# Designing a minibinder for a Johnsonvirus N-acetyltransferase domain-containing protein

How can a small protein grip a surface that mixes a strand's hydrogen-bonding backbone, aromatic rings and charged side chains? This site on a Johnsonvirus N-acetyltransferase domain-containing protein poses that problem for a 63-residue binder. All structures and outcomes here come from computational prediction, and none is measured.

Target: MSEDCHGIVKQIIAKHQTHSLNGIWSWFVVSDYADIYVRLITNIKVRKEPTVVIARIEVDEPRKGYLKCLLEELYKTDYHLEFECILNKDLEAYLLSQGFKYIEPLGDDVHMRREYHD

Starting binder: QEYEMPISSEQFDDLYDENPEFKELVEKGYIPEFKLEKLIFEYFEKNGLMTEASEKLKKKLFN

The two are predicted to dock like this:
Amino acid sequence: MSEDCHGIVKQIIAKHQTHSLNGIWSWFVVSDYADIYVRLITNIKVRKEPTVVIARIEVDEPRKGYLKCLLEELYKTDYHLEFECILNKDLEAYLLSQGFKYIEPLGDDVHMRREYHD
Amino acid sequence: QEYEMPISSEQFDDLYDENPEFKELVEKGYIPEFKLEKLIFEYFEKNGLMTEASEKLKKKLFN
């Protein structure tokens, strides 16, 4: 479990280190416990500072330990963090408890952001 | 990566300059319901840029 959480963050860092600066890189991570859609935004027209979006997360079992592990690994990075398409009320409540705030929506989706601070 | 869609700075700028809907989404700063990805896939399809990985990602997102 923790290795998968660490592996996702390693993927994010590795893709950021490739020379796709000022771009967007989206990919799907398939694991034994969750399917996760990740969007890495480095294009300053979209986000002024590098941002990681978890645009879909589907956990095979209702285990909050996987998400907690993922967030703890992400908190070690300098990325701003966002979640999109939040349909699960327990997930929404958990993210609020972690300091995520709602983004002013242009549509119907729940979208939340936590800014990186030194 | 079996499922991925990288868009380069040059491809992004091309799409941004040519597609008013894409530009509007970028400028508003909120990109709901994979609308950004949908427009990027349309651009890739129009310009022959789809790969096996991007086709698989599109199916995974919108099937």

Binder residues Y3, M5 and I7 form backbone hydrogen bonds with target F28, S26 and I24, pairing strand with strand. Each trial mutates the baseline, meaning the best binder so far.

## Trial 1: G29W/Y30L/L57W

Binder G29, in a loop, hydrogen-bonds through its backbone to target R47. Neighbouring Y30 touches target P105, L106 and H111, and helical L57 meets target S26, F28 and Y37. Does G29W/Y30L/L57W improve complementarity?

Prediction: No, binding worsens greatly. No reliable pose emerges, so contacts cannot explain why, though the bulky tryptophans may not fit.

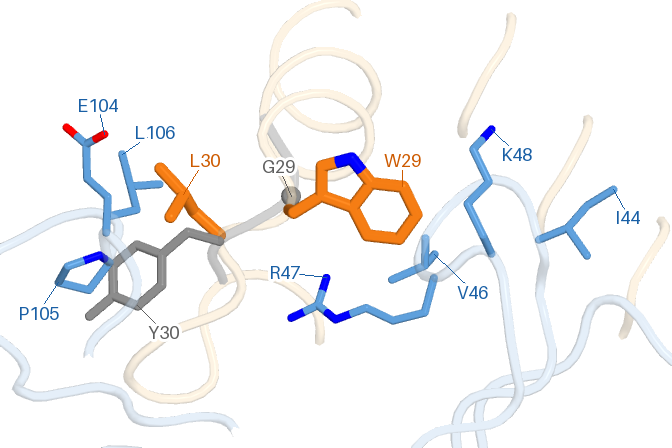
Y30L and G29W near target R47, P105 and L106, with old side chains gray, new ones orange and target residues blue. Each close-up shows one of several predicted models, with close polar atoms joined by dashes; the text counts only contacts that most of the models share.

## Trial 2: E4V/F12L/K60M

On the binder's strand, E4 salt-bridges target K15 and hydrogen-bonds to target W25. In its helices, F12 contacts target I24, N43, K45 and V46, and K60 touches target F28. Does E4V/F12L/K60M bind more or less avidly than the baseline?

Prediction: Less avidly. Valine loses both polar links and leucine misses target K45 and V46, while methionine still touches target F28. Either loss could contribute.

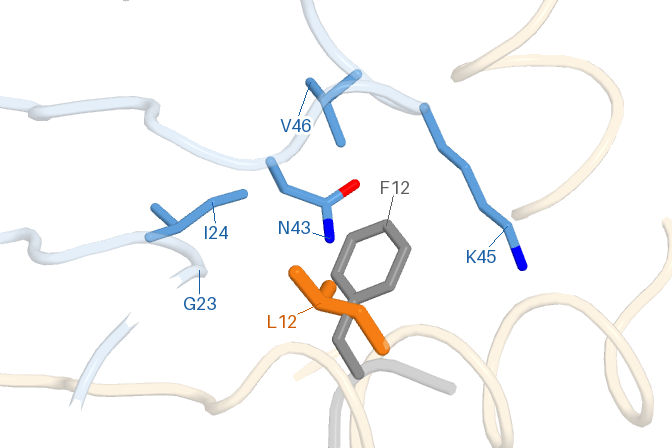
F12L near target I24, N43, K45 and V46.

## Trial 3: D13E

D13, in the binder's first helix, salt-bridges target K45. How does D13E affect the favourability of binding?

Prediction: It is essentially unaffected. The bridge survives, suggesting that either acid's length serves.

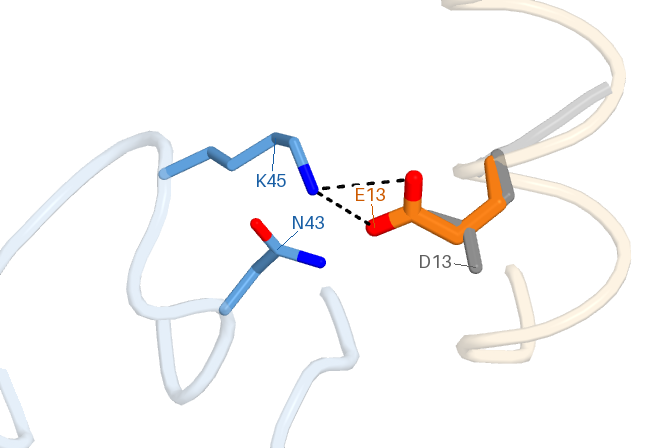
D13E beside target N43 and K45.

## Trial 4: P6F

P6, on the binder's strand, rests against target W25. Does P6F improve the fit?

Prediction: Yes, binding improves greatly, and P6F joins the baseline. The ring touches target H19, G23, I24 and W25, and binder S9 gains a hydrogen bond to target N22's backbone. Phenylalanine probably buries more surface and suits a strand better than proline.

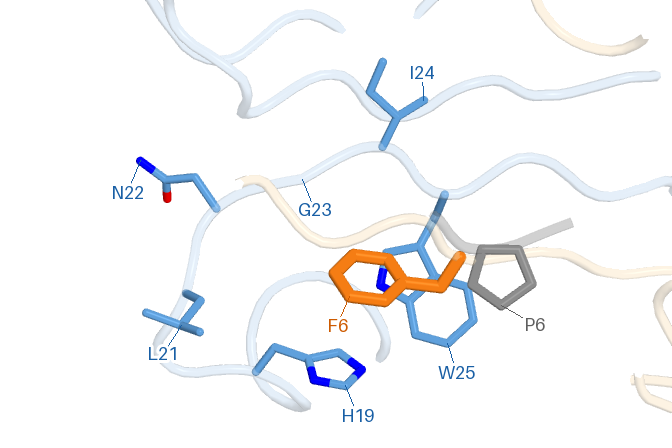
P6F among target H19, G23, I24 and W25.

## Trial 5: I7Q

Binder I7 both pairs with and packs against target I24. Is the I7Q variant more or less avid?

Prediction: Far less avid, with no dependable pose to inspect. A polar amide may be a poor substitute for the branched hydrocarbon supporting this strand.

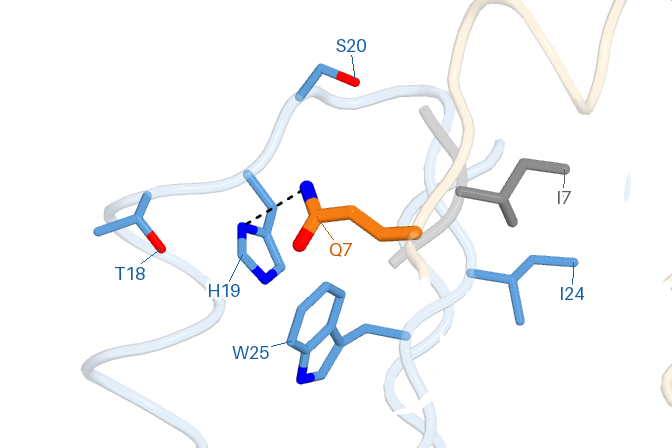
I7Q near target H19, I24 and W25.

## Trial 6: Y16F

Y16, in the binder's first helix, lies against target K45. What does Y16F do to the favourability of binding?

Prediction: It stays about level. Phenylalanine keeps the contact, so the hydroxyl seems dispensable.

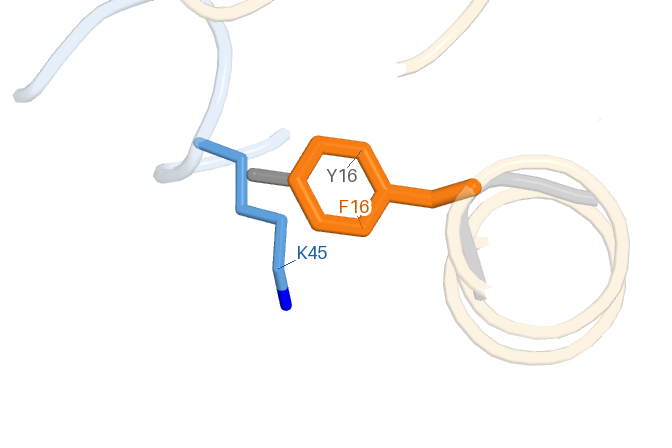
Y16F beside target K45.

## Trial 7: L57M

L57, in the binder's last helix, touches target S26, F28 and Y37. Does L57M improve complementarity?

Prediction: No, binding is about unchanged. Methionine keeps these partners and adds target W27, without evident benefit.

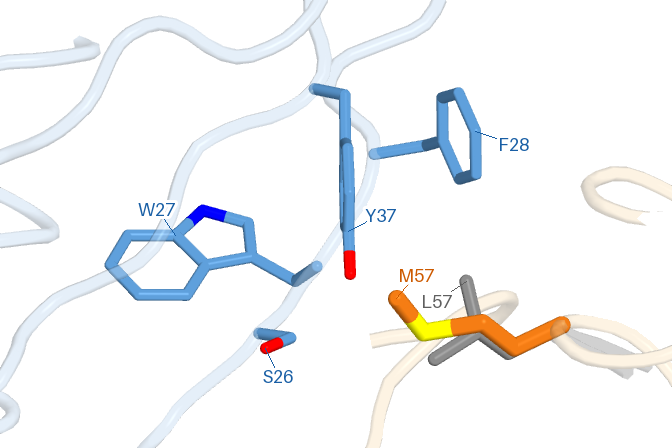
L57M near target S26, W27, F28 and Y37.

## Trial 8: E33F

E33, in the binder's third helix, has no consistent partner in the baseline. Does E33F bind more or less avidly?

Prediction: More avidly, and E33F is carried forward. The ring meets target I24 and R39, although binder F34 loses its contacts. Nonpolar packing plausibly offers more than an unpaired charge.

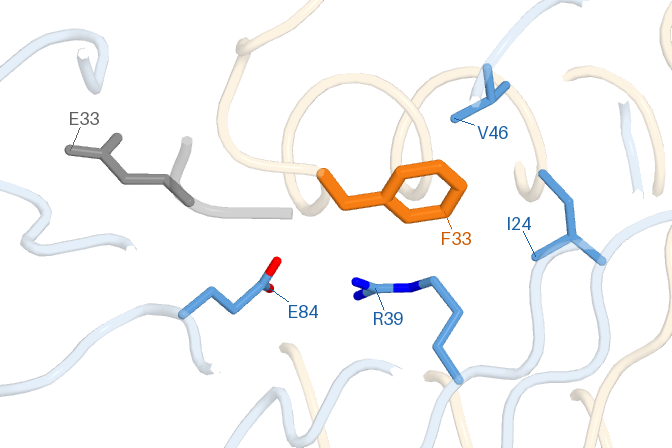
E33F near target I24 and R39, with the old binder laid onto the new pose.

## Trial 9: Y30F

Binder loop residue Y30 now only grazes target E104, P105 and L106. How does Y30F affect the favourability of binding?

Prediction: It hardly moves. The ring rests on target L106, and the hydroxyl apparently matters little.

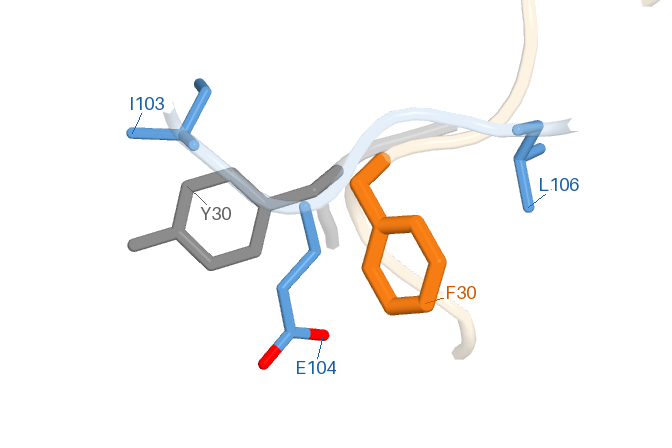
Y30F near target I103, E104 and L106.

## Trial 10: K60D

K60, in the binder's last helix, leans on target F28. Does K60D improve the fit?

Prediction: No, binding worsens. Aspartate gains a salt bridge to target R56, but binder L57 and L61 lose touch with target F28. The lost packing may outweigh the new charge pair.

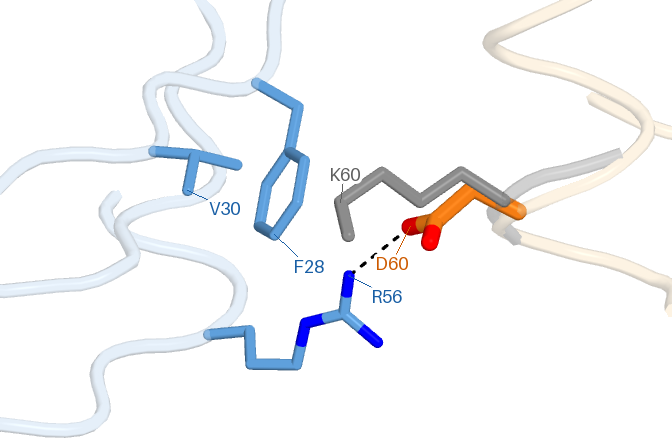
K60D near target F28, V30 and R56.

## Trial 11: G29A

Binder loop residue G29 now lacks a steady partner. Is the G29A variant more or less avid?

Prediction: About equally avid. Alanine finds no partner either, and its small methyl group seems tolerated.

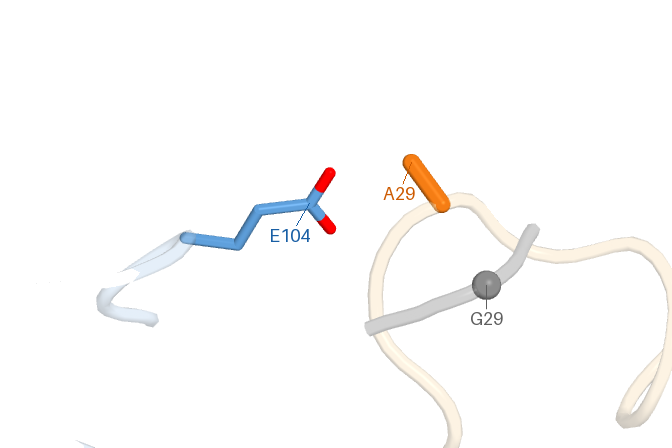
G29A near target E104.

## Trial 12: Y16K/K60N/L61H

Binder Y16 touches target K45, while binder K60 and L61 share target F28, the leucine also reaching target Y37. How does Y16K/K60N/L61H affect the favourability of binding?

Prediction: It goes down. The new lysine loses target K45, perhaps through repulsion, and histidine keeps only target Y37. Asparagine adds a hydrogen bond to target R56, apparently too little compensation. No single mutation can be blamed.

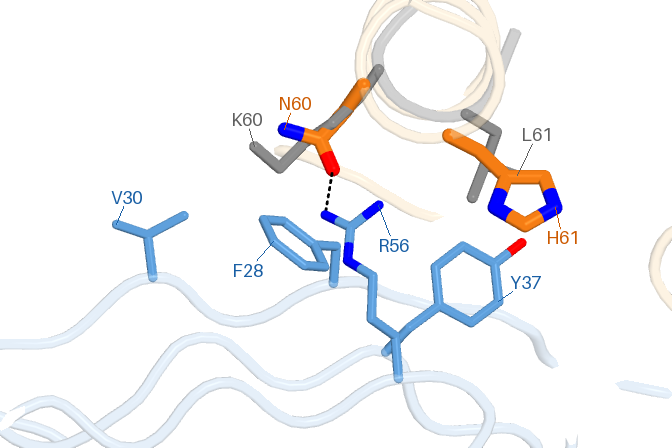
K60N and L61H near target F28, Y37 and R56.

## Trial 13: F12T/F33E/F34N

Binder F12 covers target I24, N43, K45 and V46. Binder F33 meets target I24 and R39, while its neighbour F34 has no regular partner. Does F12T/F33E/F34N improve complementarity?

Prediction: No, binding worsens. Threonine only brushes target N43, glutamate salt-bridges target R56 but approaches the like-charged target E84, and asparagine stays unengaged. Losing aromatic packing is a likely cost.

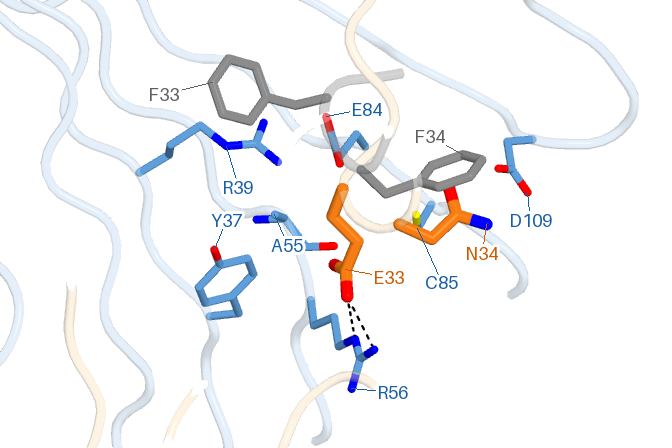
F33E and F34N near target Y37, R39, R56 and E84.

## Trial 14: Y3V

Binder strand residue Y3 pairs with and rests on target F28. Does Y3V bind more or less avidly?

Prediction: About equally avidly. Valine, well suited to strands, preserves both interactions, so the ring appears optional.

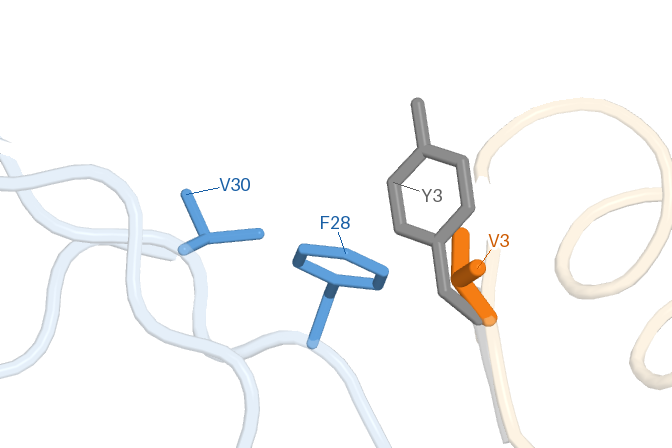
Y3V beside target F28 and V30.

## Trial 15: F34E/L36E/E55K

The binder's helical F34, L36 and E55 make no lasting target contact. How does F34E/L36E/E55K affect the favourability of binding?

Prediction: It goes up, and all three enter the baseline. None of the new side chains engages the target, so direct contacts do not explain the gain. Binder F6 adds target L21, but other contacts disappear.

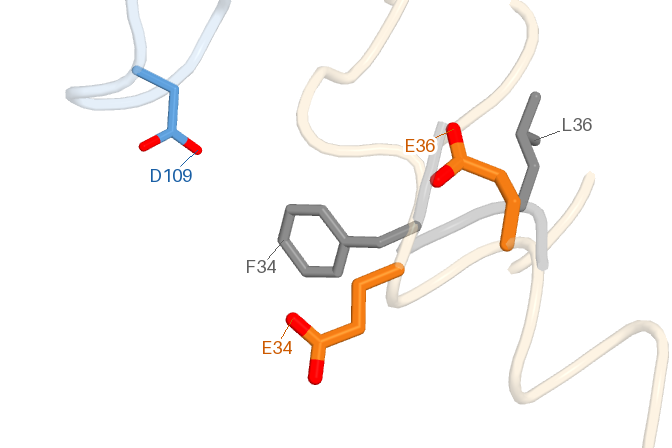
F34E and L36E with target D109.

## Trial 16: I31K

Binder loop residue I31 sits against target H111. Does I31K improve the fit?

Prediction: No, binding is about unchanged. Lysine only skims target E84 and H111, and contacts gained elsewhere may offset the looser packing.

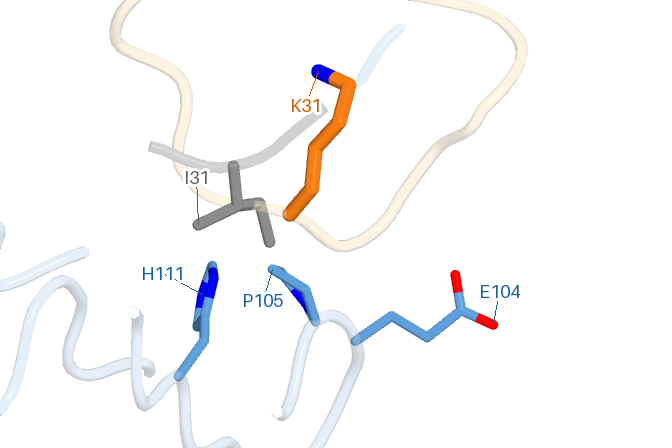
I31K near target E104, P105 and H111.

## Trial 17: Q1M

The binder's terminal Q1 hydrogen-bonds to target Q11 and touches target W27. Is the Q1M variant more or less avid?

Prediction: About equally avid. Methionine keeps only the tryptophan contact, suggesting that the hydrogen bond adds little.

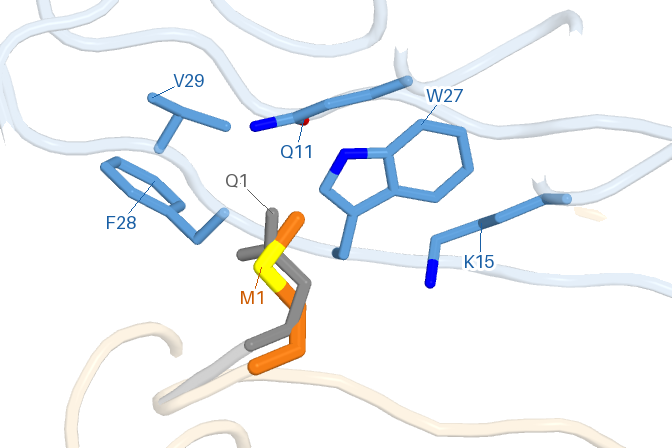
Q1M near target Q11, K15 and W27.

## The best design: P6F/E33F/F34E/L36E/E55K

The trial 15 design is best overall. Its interface is modelled with confidence, and its predicted binding is far better than the starting binder's.

Final binder: QEYEMFISSEQFDDLYDENPEFKELVEKGYIPFEKEEKLIFEYFEKNGLMTEASKKLKKKLFN

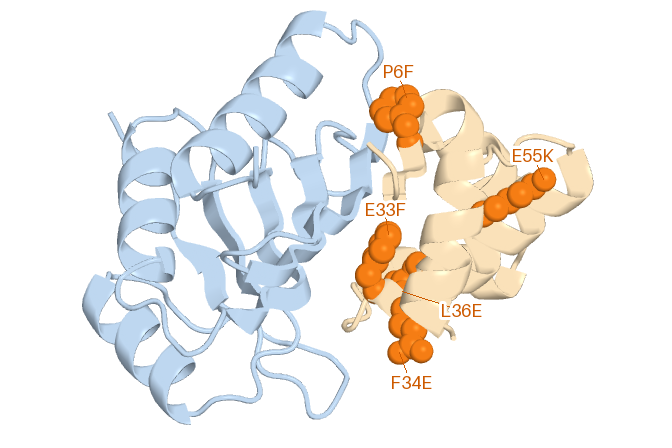
The final complex, with the target pale blue, the binder pale orange and mutated side chains as orange spheres.

## What this target wants

The predictions favor a binder strand paired with target I24, S26 and F28, carrying phenylalanine at position 6 against target H19 and W25, and nonpolar isoleucine at 7. They also favor phenylalanine at binder position 33, near target R39.

Evidence from combined mutations is less certain. It supports an acid at binder position 4, aromatic rings at 12 and 16, leucine at 61, and charged residues at 34, 36 and 55, off the interface. Either acid serves at binder position 13, while binder E37's salt bridge to target R39 remains untested.

The predictions disfavor glutamine at binder position 7, aspartate at 60 and the bulky G29W/Y30L/L57W combination. Here, a new salt bridge or hydrogen bond seems a poor trade for established nonpolar packing.